Antibody Fv variants against cold shock protein CspA

The target was cold shock protein CspA from Pseudomonadota (residues written without a prefix): METGTVKFFNAQKGFGFITPDAGGKDLFVHISQVRGGAPLQDNQRVQYQSQQGKKGPEAANVSPV

The starting Fv (heavy chain H: and light chain L:, each numbered sequentially) was: VH: QVQLQESGPGLVKPSQTLSLTCSFSGFSLTDDDASVGWIRQPSGKGLEWLAHIDSEDEKYYNPSLKSRLTISKDTSKNQVSLKITSVTAADTAVYFCARGDEYTNEFASWGQGTLVTVSS VL: DIQMTQSTSSLSASVGDRVTITCRASQSVGQMLNWYQQKPGKAVKLLIYWTDNLESGVPSRFSGSGSGTDYTLTISSLQQEDFATYFCQQGLSDPLTFGQGTKLEIK

The two are predicted to dock like this:
Amino acid sequence: METGTVKFFNAQKGFGFITPDAGGKDLFVHISQVRGGAPLQDNQRVQYQSQQGKKGPEAANVSPV
Amino acid sequence: QVQLQESGPGLVKPSQTLSLTCSFSGFSLTDDDASVGWIRQPSGKGLEWLAHIDSEDEKYYNPSLKSRLTISKDTSKNQVSLKITSVTAADTAVYFCARGDEYTNEFASWGQGTLVTVSS
Amino acid sequence: DIQMTQSTSSLSASVGDRVTITCRASQSVGQMLNWYQQKPGKAVKLLIYWTDNLESGVPSRFSGSGSGTDYTLTISSLQQEDFATYFCQQGLSDPLTFGQGTKLEIK
Repeated sequence: METGTVKFFNAQKGFGFITPDAGGKDLFVHISQVRGGAPLQDNQRVQYQSQQGKKGPEAANVSPV
Repeated sequence: QVQLQESGPGLVKPSQTLSLTCSFSGFSLTDDDASVGWIRQPSGKGLEWLAHIDSEDEKYYNPSLKSRLTISKDTSKNQVSLKITSVTAADTAVYFCARGDEYTNEFASWGQGTLVTVSS
Repeated sequence: DIQMTQSTSSLSASVGDRVTITCRASQSVGQMLNWYQQKPGKAVKLLIYWTDNLESGVPSRFSGSGSGTDYTLTISSLQQEDFATYFCQQGLSDPLTFGQGTKLEIK
């Protein structure tokens, strides 16, 4: 499990980006990958798994830390 | 293979309604994380986003034009339509349709464009 | 509305040059900044999405960078087929907006 911080989350459209603690590109996250299905908050601390999405790297199995 | 093609009237008189159709293949607006958008370009000018519609039938309009625009889709025919009412010479442009991402709004595939001229 | 400004409308360069095209947003767009190439008579082509992700089929000489409000498209060694107009676009918020374009011409 990797950790990072939510850069922003658009609750109406159900997506956002996570800044990885380890550095590198910010990761796309869709609300369907958020455990519990609730929108994330800006600056929220999260854990996740990196995966290859249709359009590049994204975060999966995202939950609060 | 994603493909999009615009069809339109070519010439429209001022005050009439401009109707455009985008026919596409290689994706679906029912099961994909996709949108279809309309972007126009007046001769020698930049690109202006007009509207897009997503797989959940949510419609998004440029606020500067919203009162004149209607976007719709026919998923059974893989078509998206745009109407622009009360046209003027300022609406003369090449009109593109494009497949966008429903969430992140990059337009990965574009049609070749169709020229619409508004003239008496 | 988020305005996208490409301060250079036209840029002259030679084959083999490194070329950088800039784009500034009136407010932060995060990483939701895309680059397109337009040639006369051709469909508009997505080059770079989310700041620095290369679209499939785009040559590796193209790259993107930036954050917040300031973004760049770089062509590391200009080729004959790269003479075109380049647009940036923000995908963060409606209305979706494009820069005015930078036309890259043969010197």

All structures and effects on binding described here were computed by a model, and none was measured in the lab.

H:D101E + H:Y103F + L:Y49P scored about level with the starting design, which remained the parent. H:E101 lost the salt bridge to K55, and L:P49 lost the hydrogen bond to that lysine's backbone. H:F103 still lay against F15, F28 and H30, but had no hydroxyl to bond with H30. The contacts did not explain why these losses were tolerated.

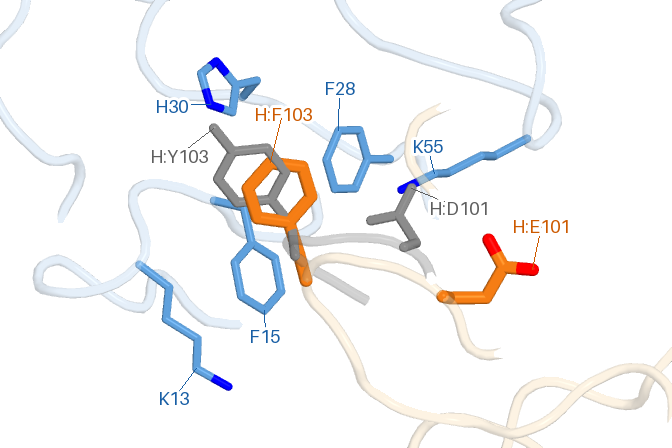
H:Y103F and H:D101E are shown with K13, F15, F28, H30 and K55, with old side chains in gray, new ones in orange and target residues in blue. In every panel, a dashed line is a polar contact in that particular model; the text follows the consensus of the predictions, so the two can differ.

H:D32K + H:Y103F + H:E106T came out behind in the prediction, and the variant could not be placed reliably on the target. In the parent, H:E106 paired with K55, while H:D32 had no stable contact. Removing two acids and adding a lysine may have suited this lysine-rich site poorly, though no single edit could be blamed.

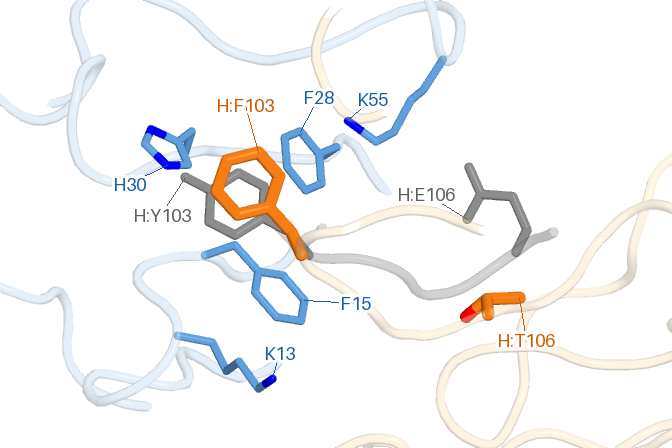
H:Y103F and H:E106T are shown with K13, F15, F28, H30 and K55.

L:Q31I was predicted to strengthen binding greatly and became the parent. The glutamine had only grazed K7, whereas isoleucine packed against F17 and D26, and L:D52 gained a backbone hydrogen bond to K25. A branched hydrocarbon probably covered the F17 ring better than a polar amide could.

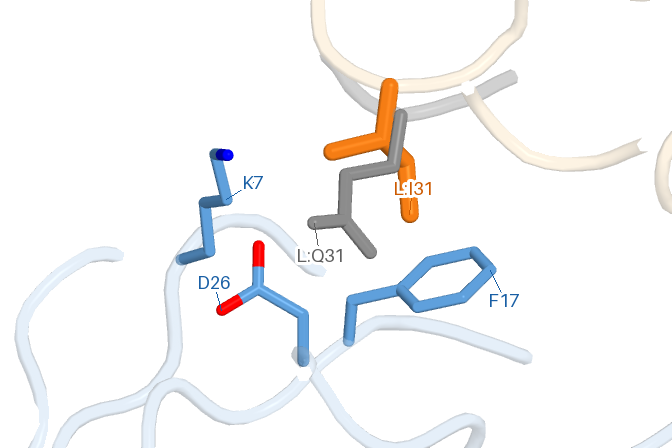
L:Q31I is shown with K7, F17 and D26.

L:D94E left the prediction essentially unchanged and was not kept. The longer acid reached K13 for a salt bridge, where aspartate had made no lasting contact. However, H:R99 came close to K54, and repulsion between them may have offset any gain.

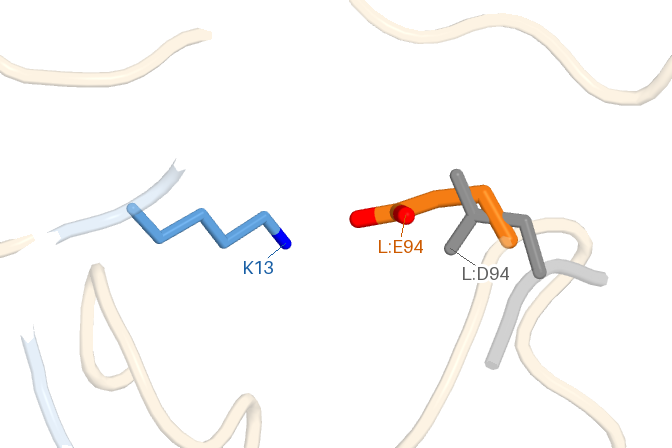
L:D94E is shown beside K13.

H:D33W scored far below the parent. The aspartate in CDR-H1 had rested against K55, and the tryptophan lay on F28 instead. The new aromatic contact apparently could not make up for the added bulk or the loss of an acid beside the lysine.

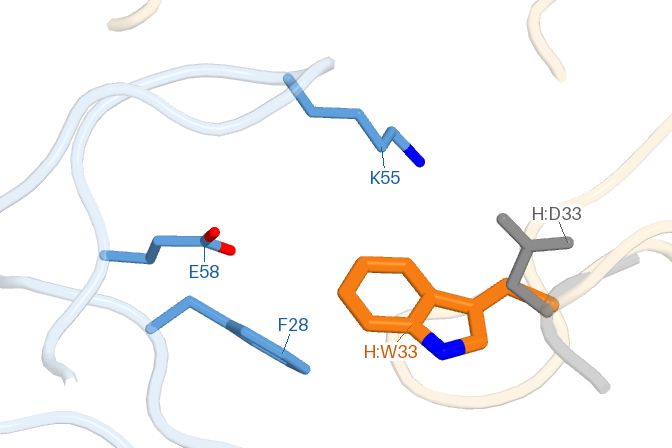
H:D33W is shown with F28, K55 and E58.

L:D52Y was predicted to weaken binding. This CDR-L2 position traded its backbone hydrogen bond to K25 for packing on that lysine and a hydrogen bond to the D26 backbone. Elsewhere, H:D33 paired with K54 and L:L92 met F8. These gains did not account for the result, although removing a negative charge near K25 might have contributed.

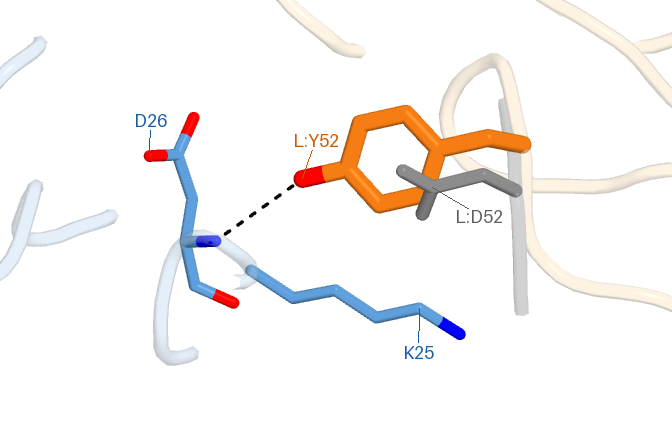
L:D52Y is shown with K25 and D26.

With L:Y49D, the design fell far behind in the prediction. The framework tyrosine had lain against K55 and hydrogen-bonded to its backbone. Aspartate offered a salt bridge instead, and the bond from L:D52 to K25 disappeared. One possible reason was that the ion pair did not repay the cost of stripping water from a carboxylate here.

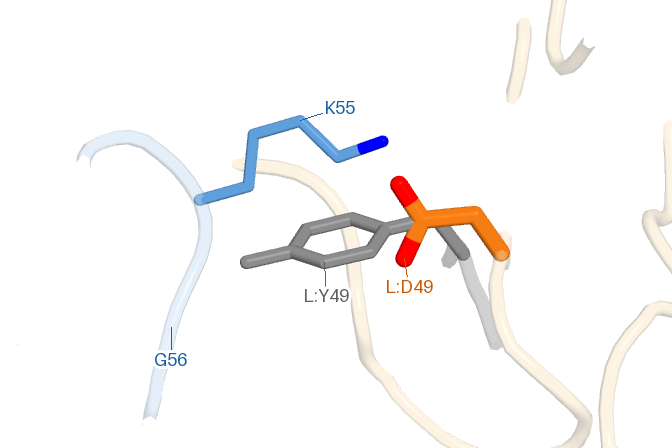
L:Y49D is shown with K55 and G56.

H:D101Q also scored far below the parent. The edit removed a CDR-H3 charge that had paired with K55, and no dependable binding geometry emerged. Since the earlier variant with glutamate had held level without that bridge, negative charge here may have mattered more than the exact pairing.

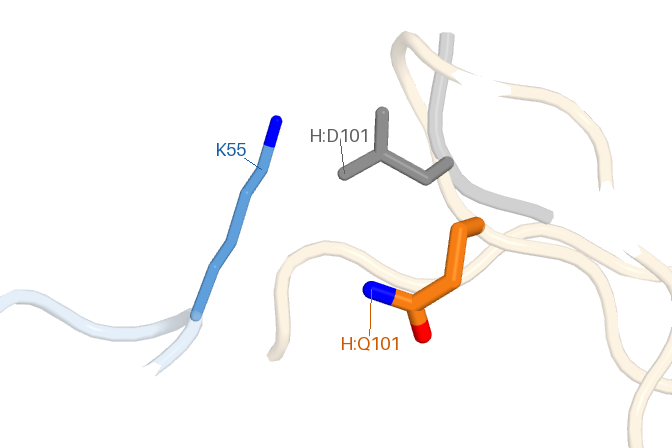
H:D101Q is shown beside K55.

L:G30I came out ahead in the prediction and was carried forward alongside L:Q31I. Glycine had made no consistent contact, while isoleucine reached K7 and F8. In addition, L:M32 settled against F17 and L:L92 against F8. The edit seemed to extend the nonpolar surface that CDR-L1 laid over the target's aromatic strands.

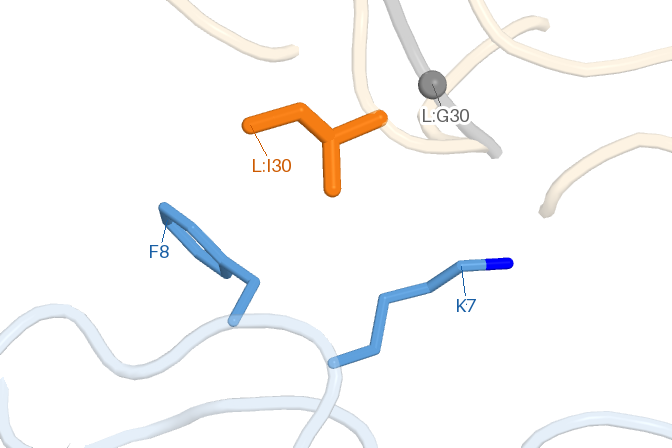
L:G30I is shown with K7 and F8.

H:D32S + H:T104I + L:Y49D was predicted to weaken binding sharply. The Fv shifted, and H:I104 contacted K13 rather than F15, F17 and F28, which the threonine had covered. H:S32 lost a glancing contact with K54, and L:D49 swapped the bond to the K55 backbone for a salt bridge. New contacts formed, including H:Y60 on Q12, but H:Y103 lost its bond to H30 and L:I31 left D26. L:Y49D had been costly alone, so the share of the other edits was unclear.

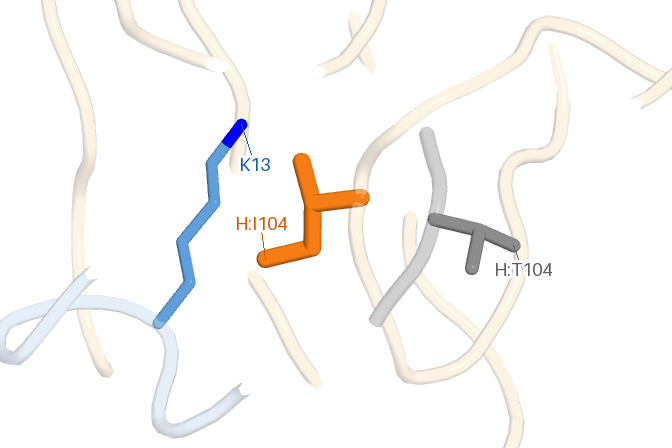
H:T104I is shown beside K13, with the old binder laid onto the new pose.

H:Y103F + L:Y49L + L:L92V scored on a par with the parent and was set aside. Phenylalanine and leucine preserved the packing of the two tyrosines without their hydrogen bonds, while the shorter L:V92 no longer reached F8. This suggested that neither those bonds nor that contact was essential.

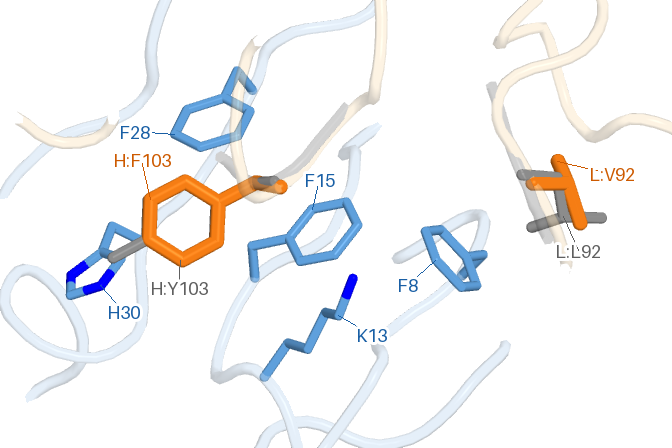
H:Y103F and L:L92V are shown with F8, K13, F15, F28 and H30.

The prediction put H:Y60A + L:I30M + L:Y49E far behind. H:A60 gave up a faint contact with K13, L:M30 held F8 but lost K7, and L:E49 only skimmed K55. L:M32 also came off F17, and L:L92 off F8. The edits were not separated, but the result fitted a poor tolerance for acids in place of L:Y49.

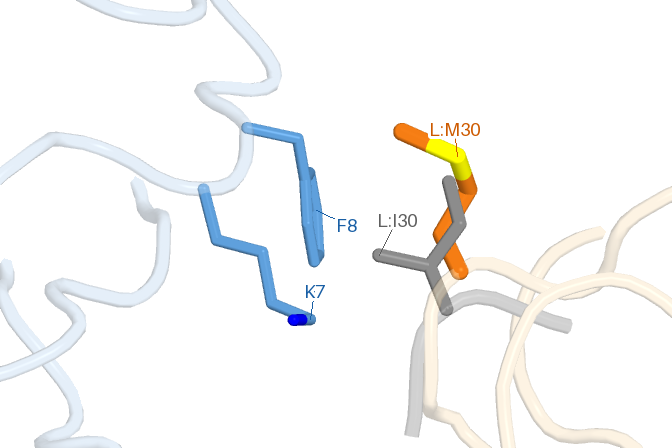
L:I30M is shown with K7 and F8.

H:D101Q + H:Y103I + L:D52H scored far below the parent. H:Q101 lost the K55 salt bridge, and H:I103 retained only F15 from a footprint that had included K13, F28 and H30. L:H52 kept the contacts with K25, but packing on K7, F8 and F17 thinned elsewhere. Given its earlier result, H:D101Q could have explained much of the drop.

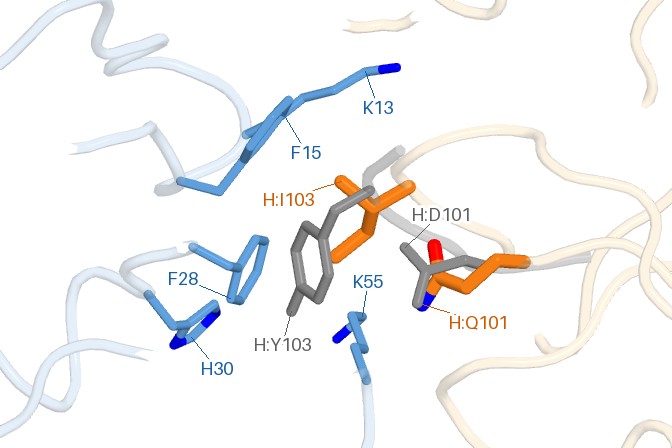
H:Y103I and H:D101Q are shown with K13, F15, F28, H30 and K55.

L:I31W was predicted to weaken binding greatly. Tryptophan still touched K7 and D26 but lost F17, and the packing of L:M32 on F17, L:D52 on K25 and L:L92 on F8 went too. The indole was probably too large to let the neighbouring residues sit close.

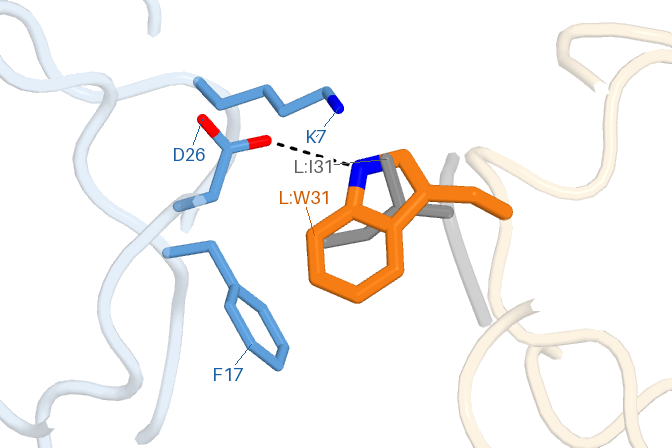
L:I31W is shown with K7, F17 and D26.

L:D94E, tried again on the parent that now carried L:G30I, made no real difference to the prediction and was dropped. Glutamate once more bridged to K13, this time with no new like-charge contact. Fixing two flexible, well-hydrated side chains may have cost about as much as their pairing returned.

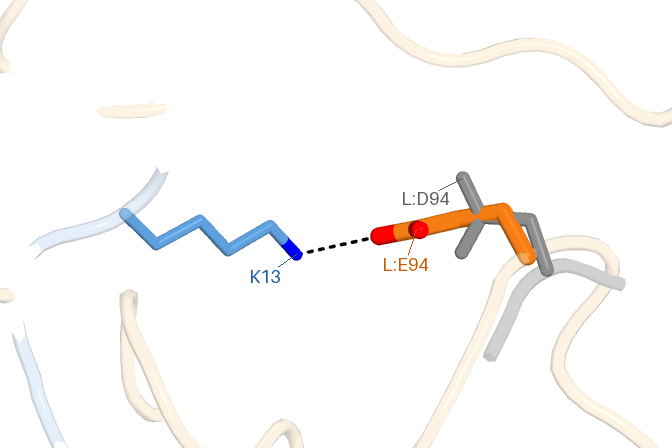
L:D94E is shown with K13.

H:N105D + H:E106D + L:M32L scored above the parent and replaced it. H:D105 turned a marginal contact with K13 into a salt bridge, H:D106 held K55 with a shorter side chain, and L:L32 covered F8, F15 and F17 as methionine had. H:Y103 exchanged packing on K13 for a backbone hydrogen bond, and L:L92 left F8. The extra charge and the less flexible side chains could each have helped, but no variant isolated them.

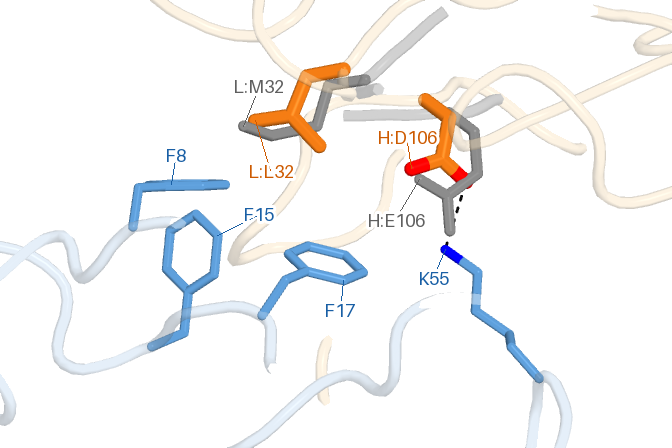
L:M32L and H:E106D are shown with F8, F15, F17 and K55.

H:D33R came out about even in the prediction, so the parent stayed. Aspartate had merely brushed K54, whereas arginine lay on F28 and formed a salt bridge with E58. It also brought a positive charge close to K55, which plausibly cancelled those gains.

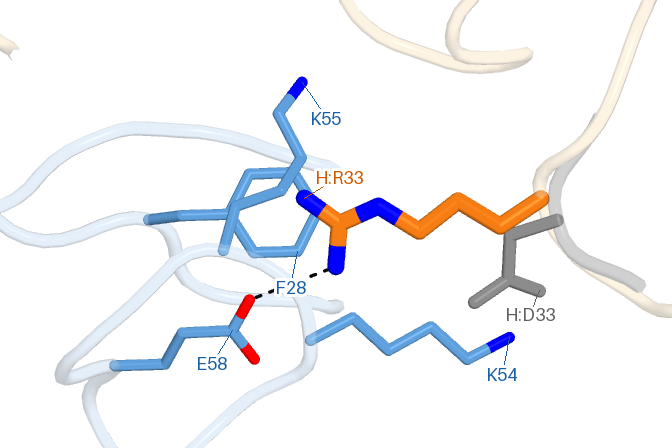
H:D33R is shown with F28, K54, K55 and E58.

H:Y103L + L:Y49W + L:D52L scored far below the parent. The edits removed the ring lying on F15, F28 and H30, enlarged the residue against K55 and took away the acid beside K25. The modelled complex was too uncertain to show which change mattered.

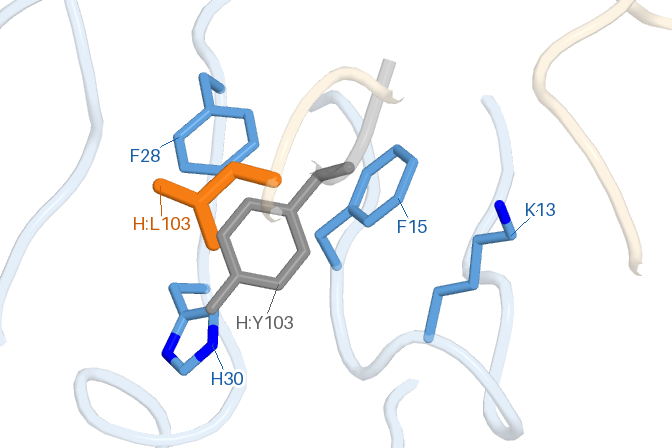
H:Y103L is shown with K13, F15, F28 and H30.

The best design overall carried H:N105D + H:E106D + L:G30I + L:Q31I + L:M32L and came out far ahead of the start in the prediction. Its sequence was: VH: QVQLQESGPGLVKPSQTLSLTCSFSGFSLTDDDASVGWIRQPSGKGLEWLAHIDSEDEKYYNPSLKSRLTISKDTSKNQVSLKITSVTAADTAVYFCARGDEYTDDFASWGQGTLVTVSS VL: DIQMTQSTSSLSASVGDRVTITCRASQSVIILLNWYQQKPGKAVKLLIYWTDNLESGVPSRFSGSGSGTDYTLTISSLQQEDFATYFCQQGLSDPLTFGQGTKLEIK

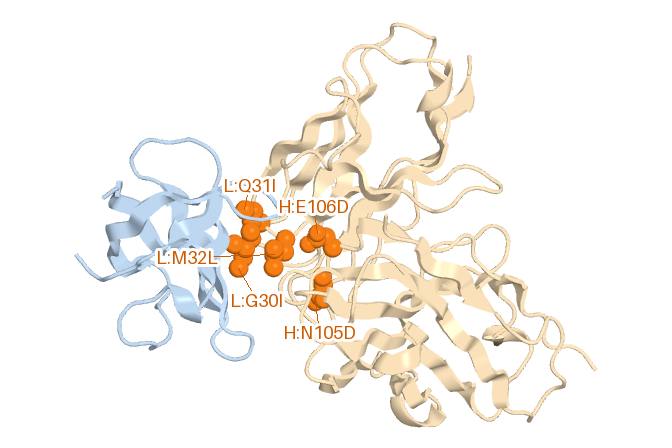
The final complex is shown with the target in pale blue, the binder in pale orange and side chains that differ from the start as orange spheres.

Taken together, the predictions favored a binder that covered CspA's aromatic strands and met the nearby loop lysines with acids. In CDR-L1, they preferred medium-sized aliphatic side chains: L:I30 on K7 and F8, and L:I31 on F17 and D26, each supported by a single edit, with L:L32 alongside. H:Y103, H:T104 and L:W50 completed the cover over F15, F17, F28 and H30. An aromatic ring at H:103 appeared more useful than its hydroxyl, though that position was only edited in combinations.

At the rim, the favored arrangement placed H:D101 and H:D106 against K55, H:D105 against K13 and L:D52 beside K25, with an uncharged residue such as tyrosine or leucine at L:49. The predictions argued against acids at L:49, tryptophan at L:31 or H:33, tyrosine at L:52 and loss of the charge at H:101. An added salt bridge was not enough by itself to improve predicted binding.